The target is a bacterial lipocalin-like domain-containing protein.

Target sequence: MDPLLQHWIHSHEEDTDTEMVFRPASFNFPPARGRKGFELSPDGALIDYGIGPADRRQQTSGKWKRTGDDLTLDAGARRVLKIVSVSNDRLVAKK

Starting antibody Fv, numbered sequentially along each chain (H: marks heavy-chain residues, L: light-chain residues, and target residues have no prefix): VH: EVKLEESGGGLVQPGGSMKLSCAASGFPLSNFRIDWVRQSPEKGLEWVAEIQVRGYDYAIHYAESVKGRFTVSRDDSKSSVYLQMNSLRAEDTGIYYCSGRPIPYWGQGTLVTVSA VL: QVVLTQSPGIMSASPGEKVTITCSASSSVNNIYWFQQKPGTSPKLWIYSTSWLASGVPARFRGSGSGTSYSLTISRMEAEDAATYYCQQKNDDTLTFGGGTKLEIK

Here is the predicted structure of the unmutated complex.
């Protein structure tokens, strides 16, 4: 099973100056006002979880693709995360 | 083998109660949001409820047709999701599926018949 | 709550015919998902995010649309395409399905 095929939630407490850390949806996150995340499905389907006005969750469907270390997320606005490492319980990308 | 399996369906009288289970094996259910979806000849597929993952505080949403009567819950330590159905009506009759995301696993369904 | 209306409710097509199934939303939605279901089986995700084919779906299938108007098209009907097709949308709070379109082979 490709470990990338999960619901990833940004664990901003674990970020460094140059890297972002994401954890699986079941991770025991400290309290926060809201968290960004994304669901990566096997067929390239994406749900992007954003934080809208008044800290409400926003969900936008779209598509994702991995080419080498580049993870492209396209849910209206396209962004590319450069993967540093991925395992079953941790995804690290360059900022 | 990856599997979602629903159970607990059967015949029940109007006004009665029933609890359905959705058991996961071969994958970590704790990373999946789960929907209950039912199907009848008259209405086709009808979404019933969603339960989110821990990272989103296990948020729960219900279809308007079942609010106040149905309760969804999950126990990730038992790899299971449940649907408690109360005050059942004839229109609740159907095959009840559980379905997961991000990987679109579906169970085989369990039949609930509400009939006097 | 968004209501999805599918048209037609039932239709037949001969092998090789072009098939178009429509899904209208009562208010604007971001994307539509399509499911295929054959008798005695669970629904299968067929088209993601309006236009992307799920794994294993033949290239003769196409999804399109935006706003309140969406469609599933089969460029050349095959016998194996006979099934019931459902559209679905998800917003932040709810999922809704269309009423289904039963597609039969002539």

All structures and effects described here are computed predictions, and real binding may differ.

H:R33 in CDR-H1 forms a salt bridge with E39, and the framework residue L:Y48 rests against D43 and A45. Does H:R33->G/L:Y48->D raise, lower or preserve predicted binding? It lowers it sharply, and the model cannot place the antibody with confidence. Losing the salt bridge and putting a negative charge near D43 could both be costly, but this round cannot separate them.

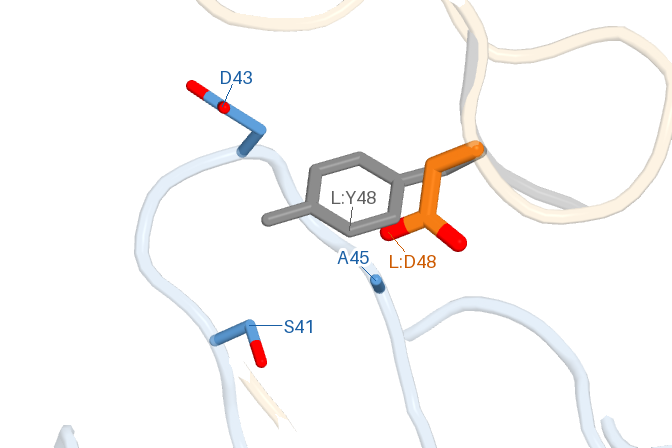
L:Y48->D, laid onto the earlier pose near S41, D43 and A45, with the old side chain gray, the new one orange and target residues blue. These views use one predicted model apiece and draw its polar contacts as dashes; only those that persist from model to model count as bonds in the text.

L:K90 in CDR-L3 only grazes Q59. Is L:K90->L a predicted upgrade? Yes, and it enters the working design. Leucine settles against I47 and Q59, probably suiting this partly nonpolar strand surface better than a charged lysine. Elsewhere, H:R33 trades E39 for a hydrogen bond to Q59, and H:E50 gains a salt bridge with R57.

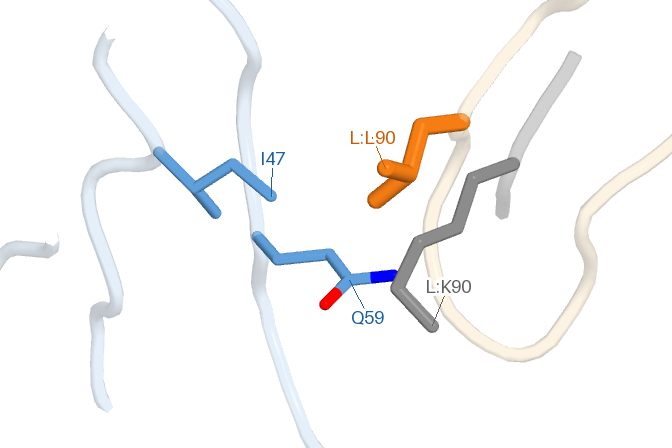
L:K90->L beside I47 and Q59.

Which way does predicted affinity move when that leucine, lying against I47 and Q59, is swapped by L:L90->D? Steeply downward, with no reliable placement of the antibody. Leucine has now outperformed both a positive and a negative residue, suggesting that a charge is hard to bury beside I47.

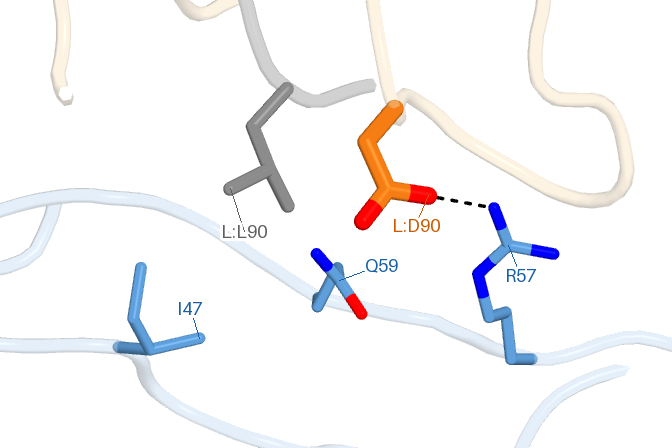
L:L90->D with I47, R57 and Q59.

H:S30 in CDR-H1 brushes A25 and S26, while H:R54 in CDR-H2 lies along S26 and N28 and hydrogen-bonds to N28. Does H:S30->G/H:R54->E strengthen modelled binding? No, it gets weaker. Glycine keeps the faint contact that serine had, but glutamate only skims the loop from A25 to N28. The lost arginine contacts are the likelier cause, though neither swap is tested alone.

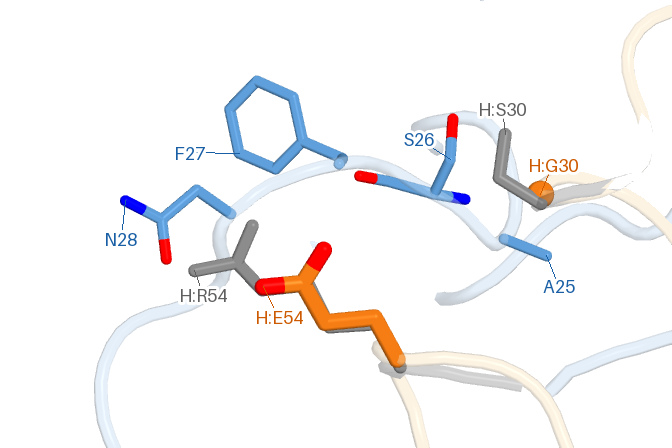
H:R54->E and H:S30->G along A25, S26, F27 and N28.

H:P102 in CDR-H3 nestles against Q6 and E39, and its backbone hydrogen-bonds to S41. Does H:R54->T/H:P102->R, which also replaces the arginine holding S26 and N28, reduce expected affinity? Yes, greatly, and no dependable complex emerges. Threonine may be too short to reach N28, and arginine may be too large and flexible for the proline's niche.

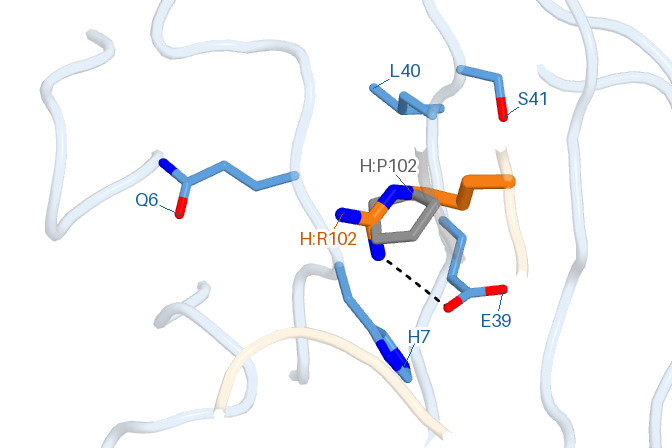
H:P102->R among Q6, H7, E39, L40 and S41.

L:D92 in CDR-L3 makes a salt bridge with R56 and backbone hydrogen bonds to R57 and Q59. Does H:P102->H/L:D92->N, changing both it and the proline beside Q6 and E39, raise, lower or preserve predicted binding? It lowers it heavily, again leaving the pose uncertain. Histidine may crowd the proline's site, while asparagine removes the charge that paired with R56.

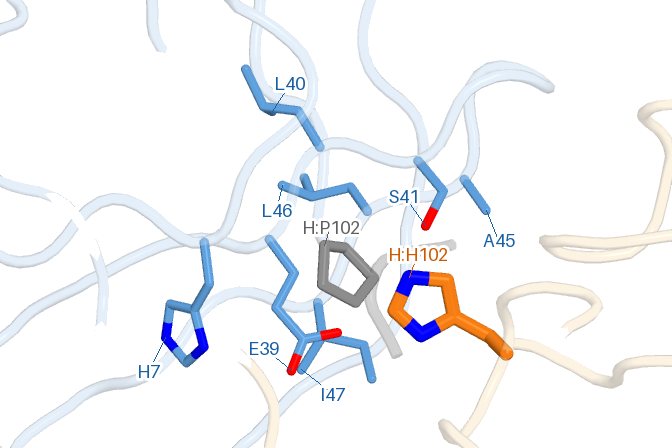
H:P102->H, laid onto the earlier pose near H7, E39, S41 and I47.

The swaps H:R54->G/L:D92->Y replace the arginine bonded to N28 and the aspartate paired with R56. Are they a predicted upgrade? No, a downgrade. Glycine retains only a faint touch on A25, and tyrosine sits loosely by R57 and Q59. L:L90 gains a backbone hydrogen bond to Q59, which apparently cannot offset the lost polar contacts.

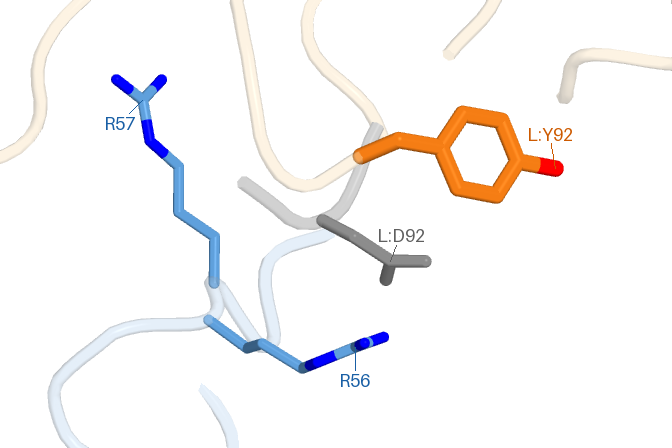
L:D92->Y near R56 and R57.

L:N31 in CDR-L1 hydrogen-bonds to the backbone of S61. Where does computed affinity go with L:N31->D? It stays about where it was, so the working design keeps asparagine. Aspartate lies against S61 and hydrogen-bonds to its side chain instead. Either small polar residue seems able to serve here.

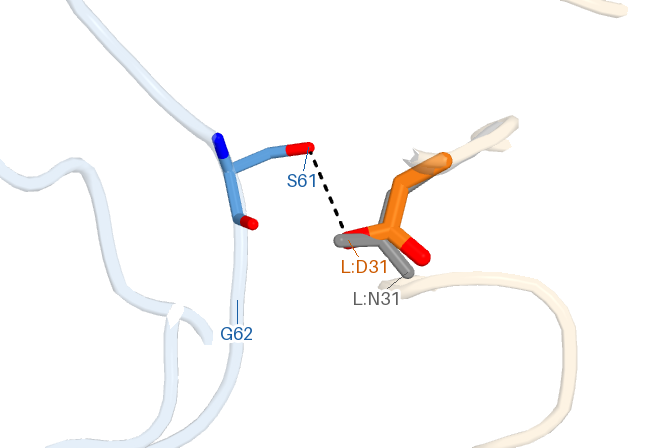
L:N31->D beside S61 and G62.

H:Y56 in CDR-H2 contacts H7, I9, R35 and Y49, with hydrogen bonds to H7 and the backbone of G37. L:D92 still pairs with R56. Does H:Y56->M/L:D92->N strengthen predicted binding? Yes, and both swaps are carried forward. Methionine gives up the hydrogen bonds but stays against H7, I9 and Y49, where a flexible nonpolar chain may fit more comfortably. Asparagine loses the salt bridge, but leans on Q58 and bonds to the backbone of Q59. Neither swap can take sole credit, although asparagine's presence here points to H:P102->H as the likelier problem in their earlier pairing.

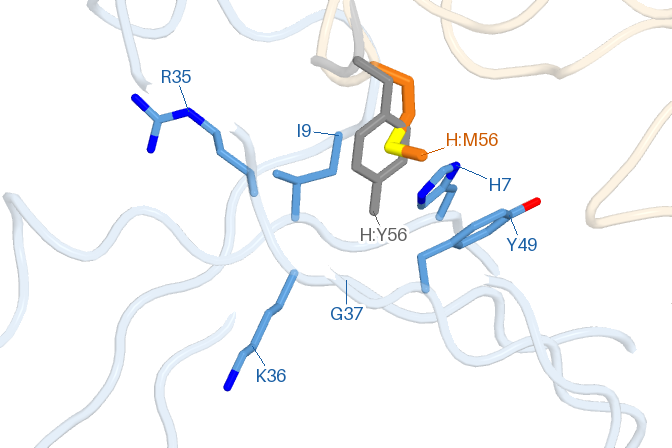
H:Y56->M among H7, I9, R35, G37 and Y49.

H:R101 in CDR-H3 lies against I47. Does H:R101->F reduce modelled affinity? Yes, by a wide margin. Phenylalanine still meets I47, but H:E50 fits less closely against R57, H:I103 leaves P42, and L:S55 loses its hydrogen bond to D43. A rigid ring may shift the surrounding interface, and the arginine's charge may matter with E39 nearby. Touching a nonpolar residue does not by itself call for a more nonpolar side chain.

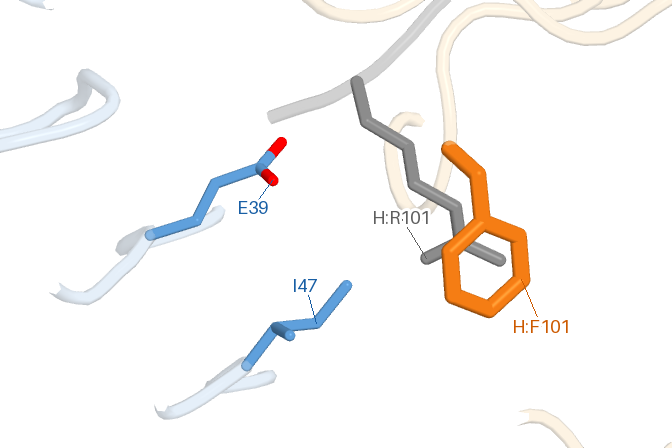
H:R101->F near E39 and I47.

L:Y48 covers D43, G44 and A45 and hydrogen-bonds to the backbone of the first two. Does L:Y48->L raise, lower or preserve expected binding? It roughly preserves it, and the working design keeps tyrosine. Leucine covers the same residues without the hydrogen bonds, suggesting that uncharged bulk matters most at this turn.

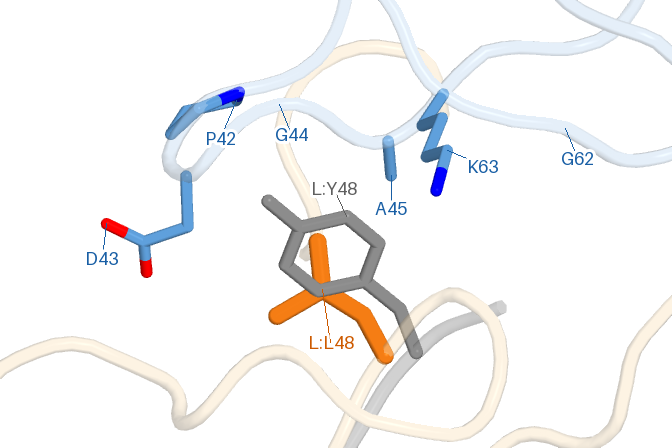
L:Y48->L over the turn from P42 to A45, with G62 and K63.

H:Y105 in CDR-H3 has no lasting contact with the target, whereas L:Y48 covers the D43 turn. Is H:Y105->F/L:Y48->K a predicted upgrade? No, a large downgrade. Phenylalanine stays clear of the target. Lysine forms a salt bridge with D43 but uncovers G44 and A45, and although L:S49 and L:W52 gain contacts, L:S55 and L:L90 lose some. A charge pair may be a poor substitute for covering the turn, though an indirect effect of H:Y105->F remains possible.

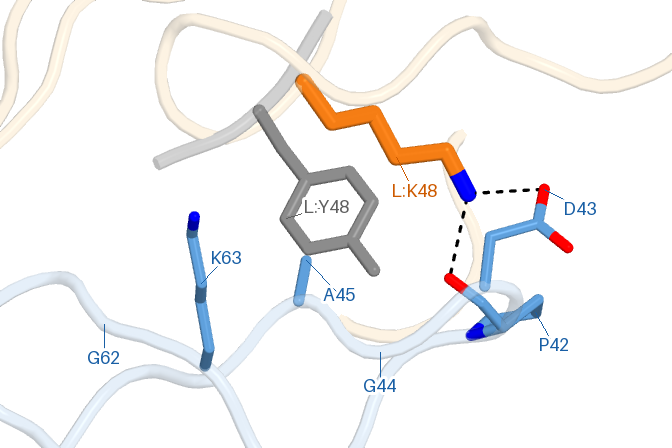
L:Y48->K by the turn from P42 to A45, with G62 and K63.

H:G55 in CDR-H2 makes a backbone-to-backbone hydrogen bond with A25, and the backbone of L:N91 in CDR-L3 bonds to Q59. Which way does predicted affinity move with H:G55->D/L:N91->S? Far downward, and the model finds no convincing pose. Glycine permits close approaches and unusual backbone angles, so adding a side chain beside A25 is a plausible cause, though the serine may contribute.

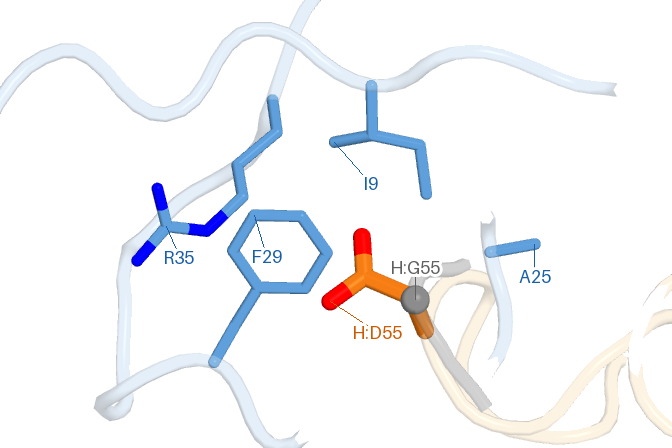
H:G55->D near I9, A25, F29 and R35.

H:P102 still sits against Q6 and E39, with its backbone bonded to S41. Does H:P102->S alone strengthen computed binding? No, it becomes much weaker. Serine hydrogen-bonds to E39 but loses Q6 and S41. CDR-H1 gains contacts with M1 and Q6, while H:Q52 loses its bond to Y49 and contacts with R57 loosen. Since a small replacement fares badly too, proline's shape and rigidity probably help seat the heavy chain.

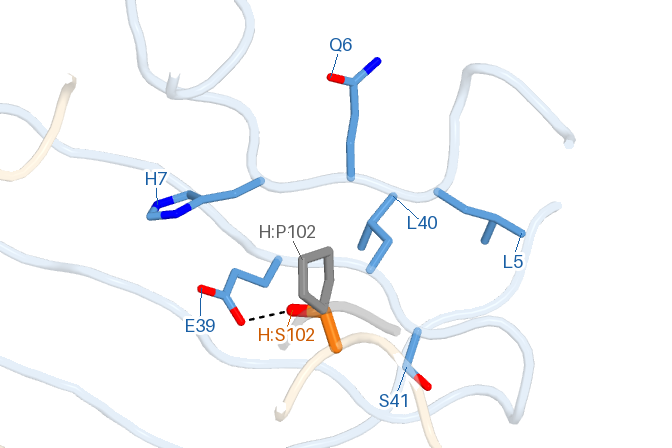
H:P102->S with L5, Q6, H7, E39, L40 and S41.

L:W52 in CDR-L2 leans on K63, and L:N91 bonds to Q59 through its backbone. Does L:W52->D/L:N91->G reduce predicted affinity? No, it raises it, and both swaps join the working design. Aspartate forms a salt bridge with K63, and glycine keeps the backbone bond to Q59. L:N30 also gains a bond to the backbone of S61, L:S49 meets K63, and H:M56 reaches R57 as H:E50 and H:H61 ease away from it. Charge pairing and a freer CDR-L3 could each contribute.

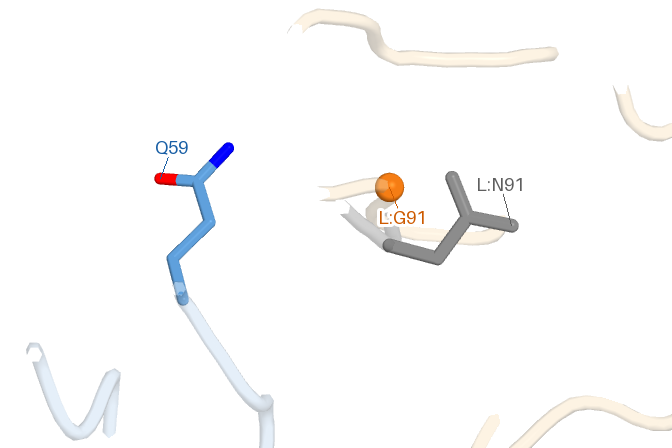
L:N91->G beside Q59.

This is the best design overall, predicted to bind far better than the starting antibody and modelled with a confident interface. It carries H:Y56->M/L:W52->D/L:K90->L/L:N91->G/L:D92->N.

Final sequence: VH: EVKLEESGGGLVQPGGSMKLSCAASGFPLSNFRIDWVRQSPEKGLEWVAEIQVRGMDYAIHYAESVKGRFTVSRDDSKSSVYLQMNSLRAEDTGIYYCSGRPIPYWGQGTLVTVSA VL: QVVLTQSPGIMSASPGEKVTITCSASSSVNNIYWFQQKPGTSPKLWIYSTSDLASGVPARFRGSGSGTSYSLTISRMEAEDAATYYCQQLGNDTLTFGGGTKLEIK

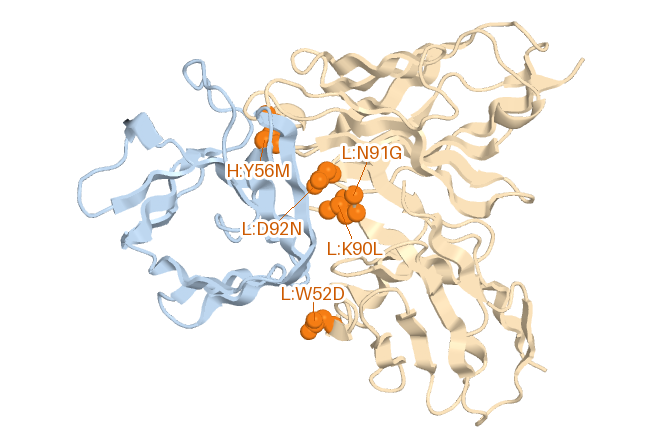
The whole final complex, with the target pale blue, the antibody pale orange and the side chains that differ from the start as orange spheres.

For this target, the predictions favor leucine at L:90 against I47 and Q59, proline at H:102 beside Q6, E39 and S41, and arginine at H:101. These have the clearest support, from single swaps. The D43 turn appears to want uncharged bulk at L:48, either tyrosine or leucine, and S61 accepts asparagine or aspartate at L:31.

With less certainty, because the swaps came in pairs, the predictions favor keeping H:R54 and H:G55 against the loop from A25 to N28. They also favor methionine at H:56 against H7, I9 and Y49, aspartate at L:52 opposite K63, and glycine and asparagine at L:91 and L:92 along Q58 and Q59. Salt bridges from H:E50 to R57 and from L:D93 to R56 support the modelled interface, though neither position was varied.

The predictions argue against a charge at L:90 and probably at L:48, against phenylalanine at H:101, and against replacing H:P102. A new salt bridge or hydrogen bond is not expected to help much if the surrounding fit loosens to make it.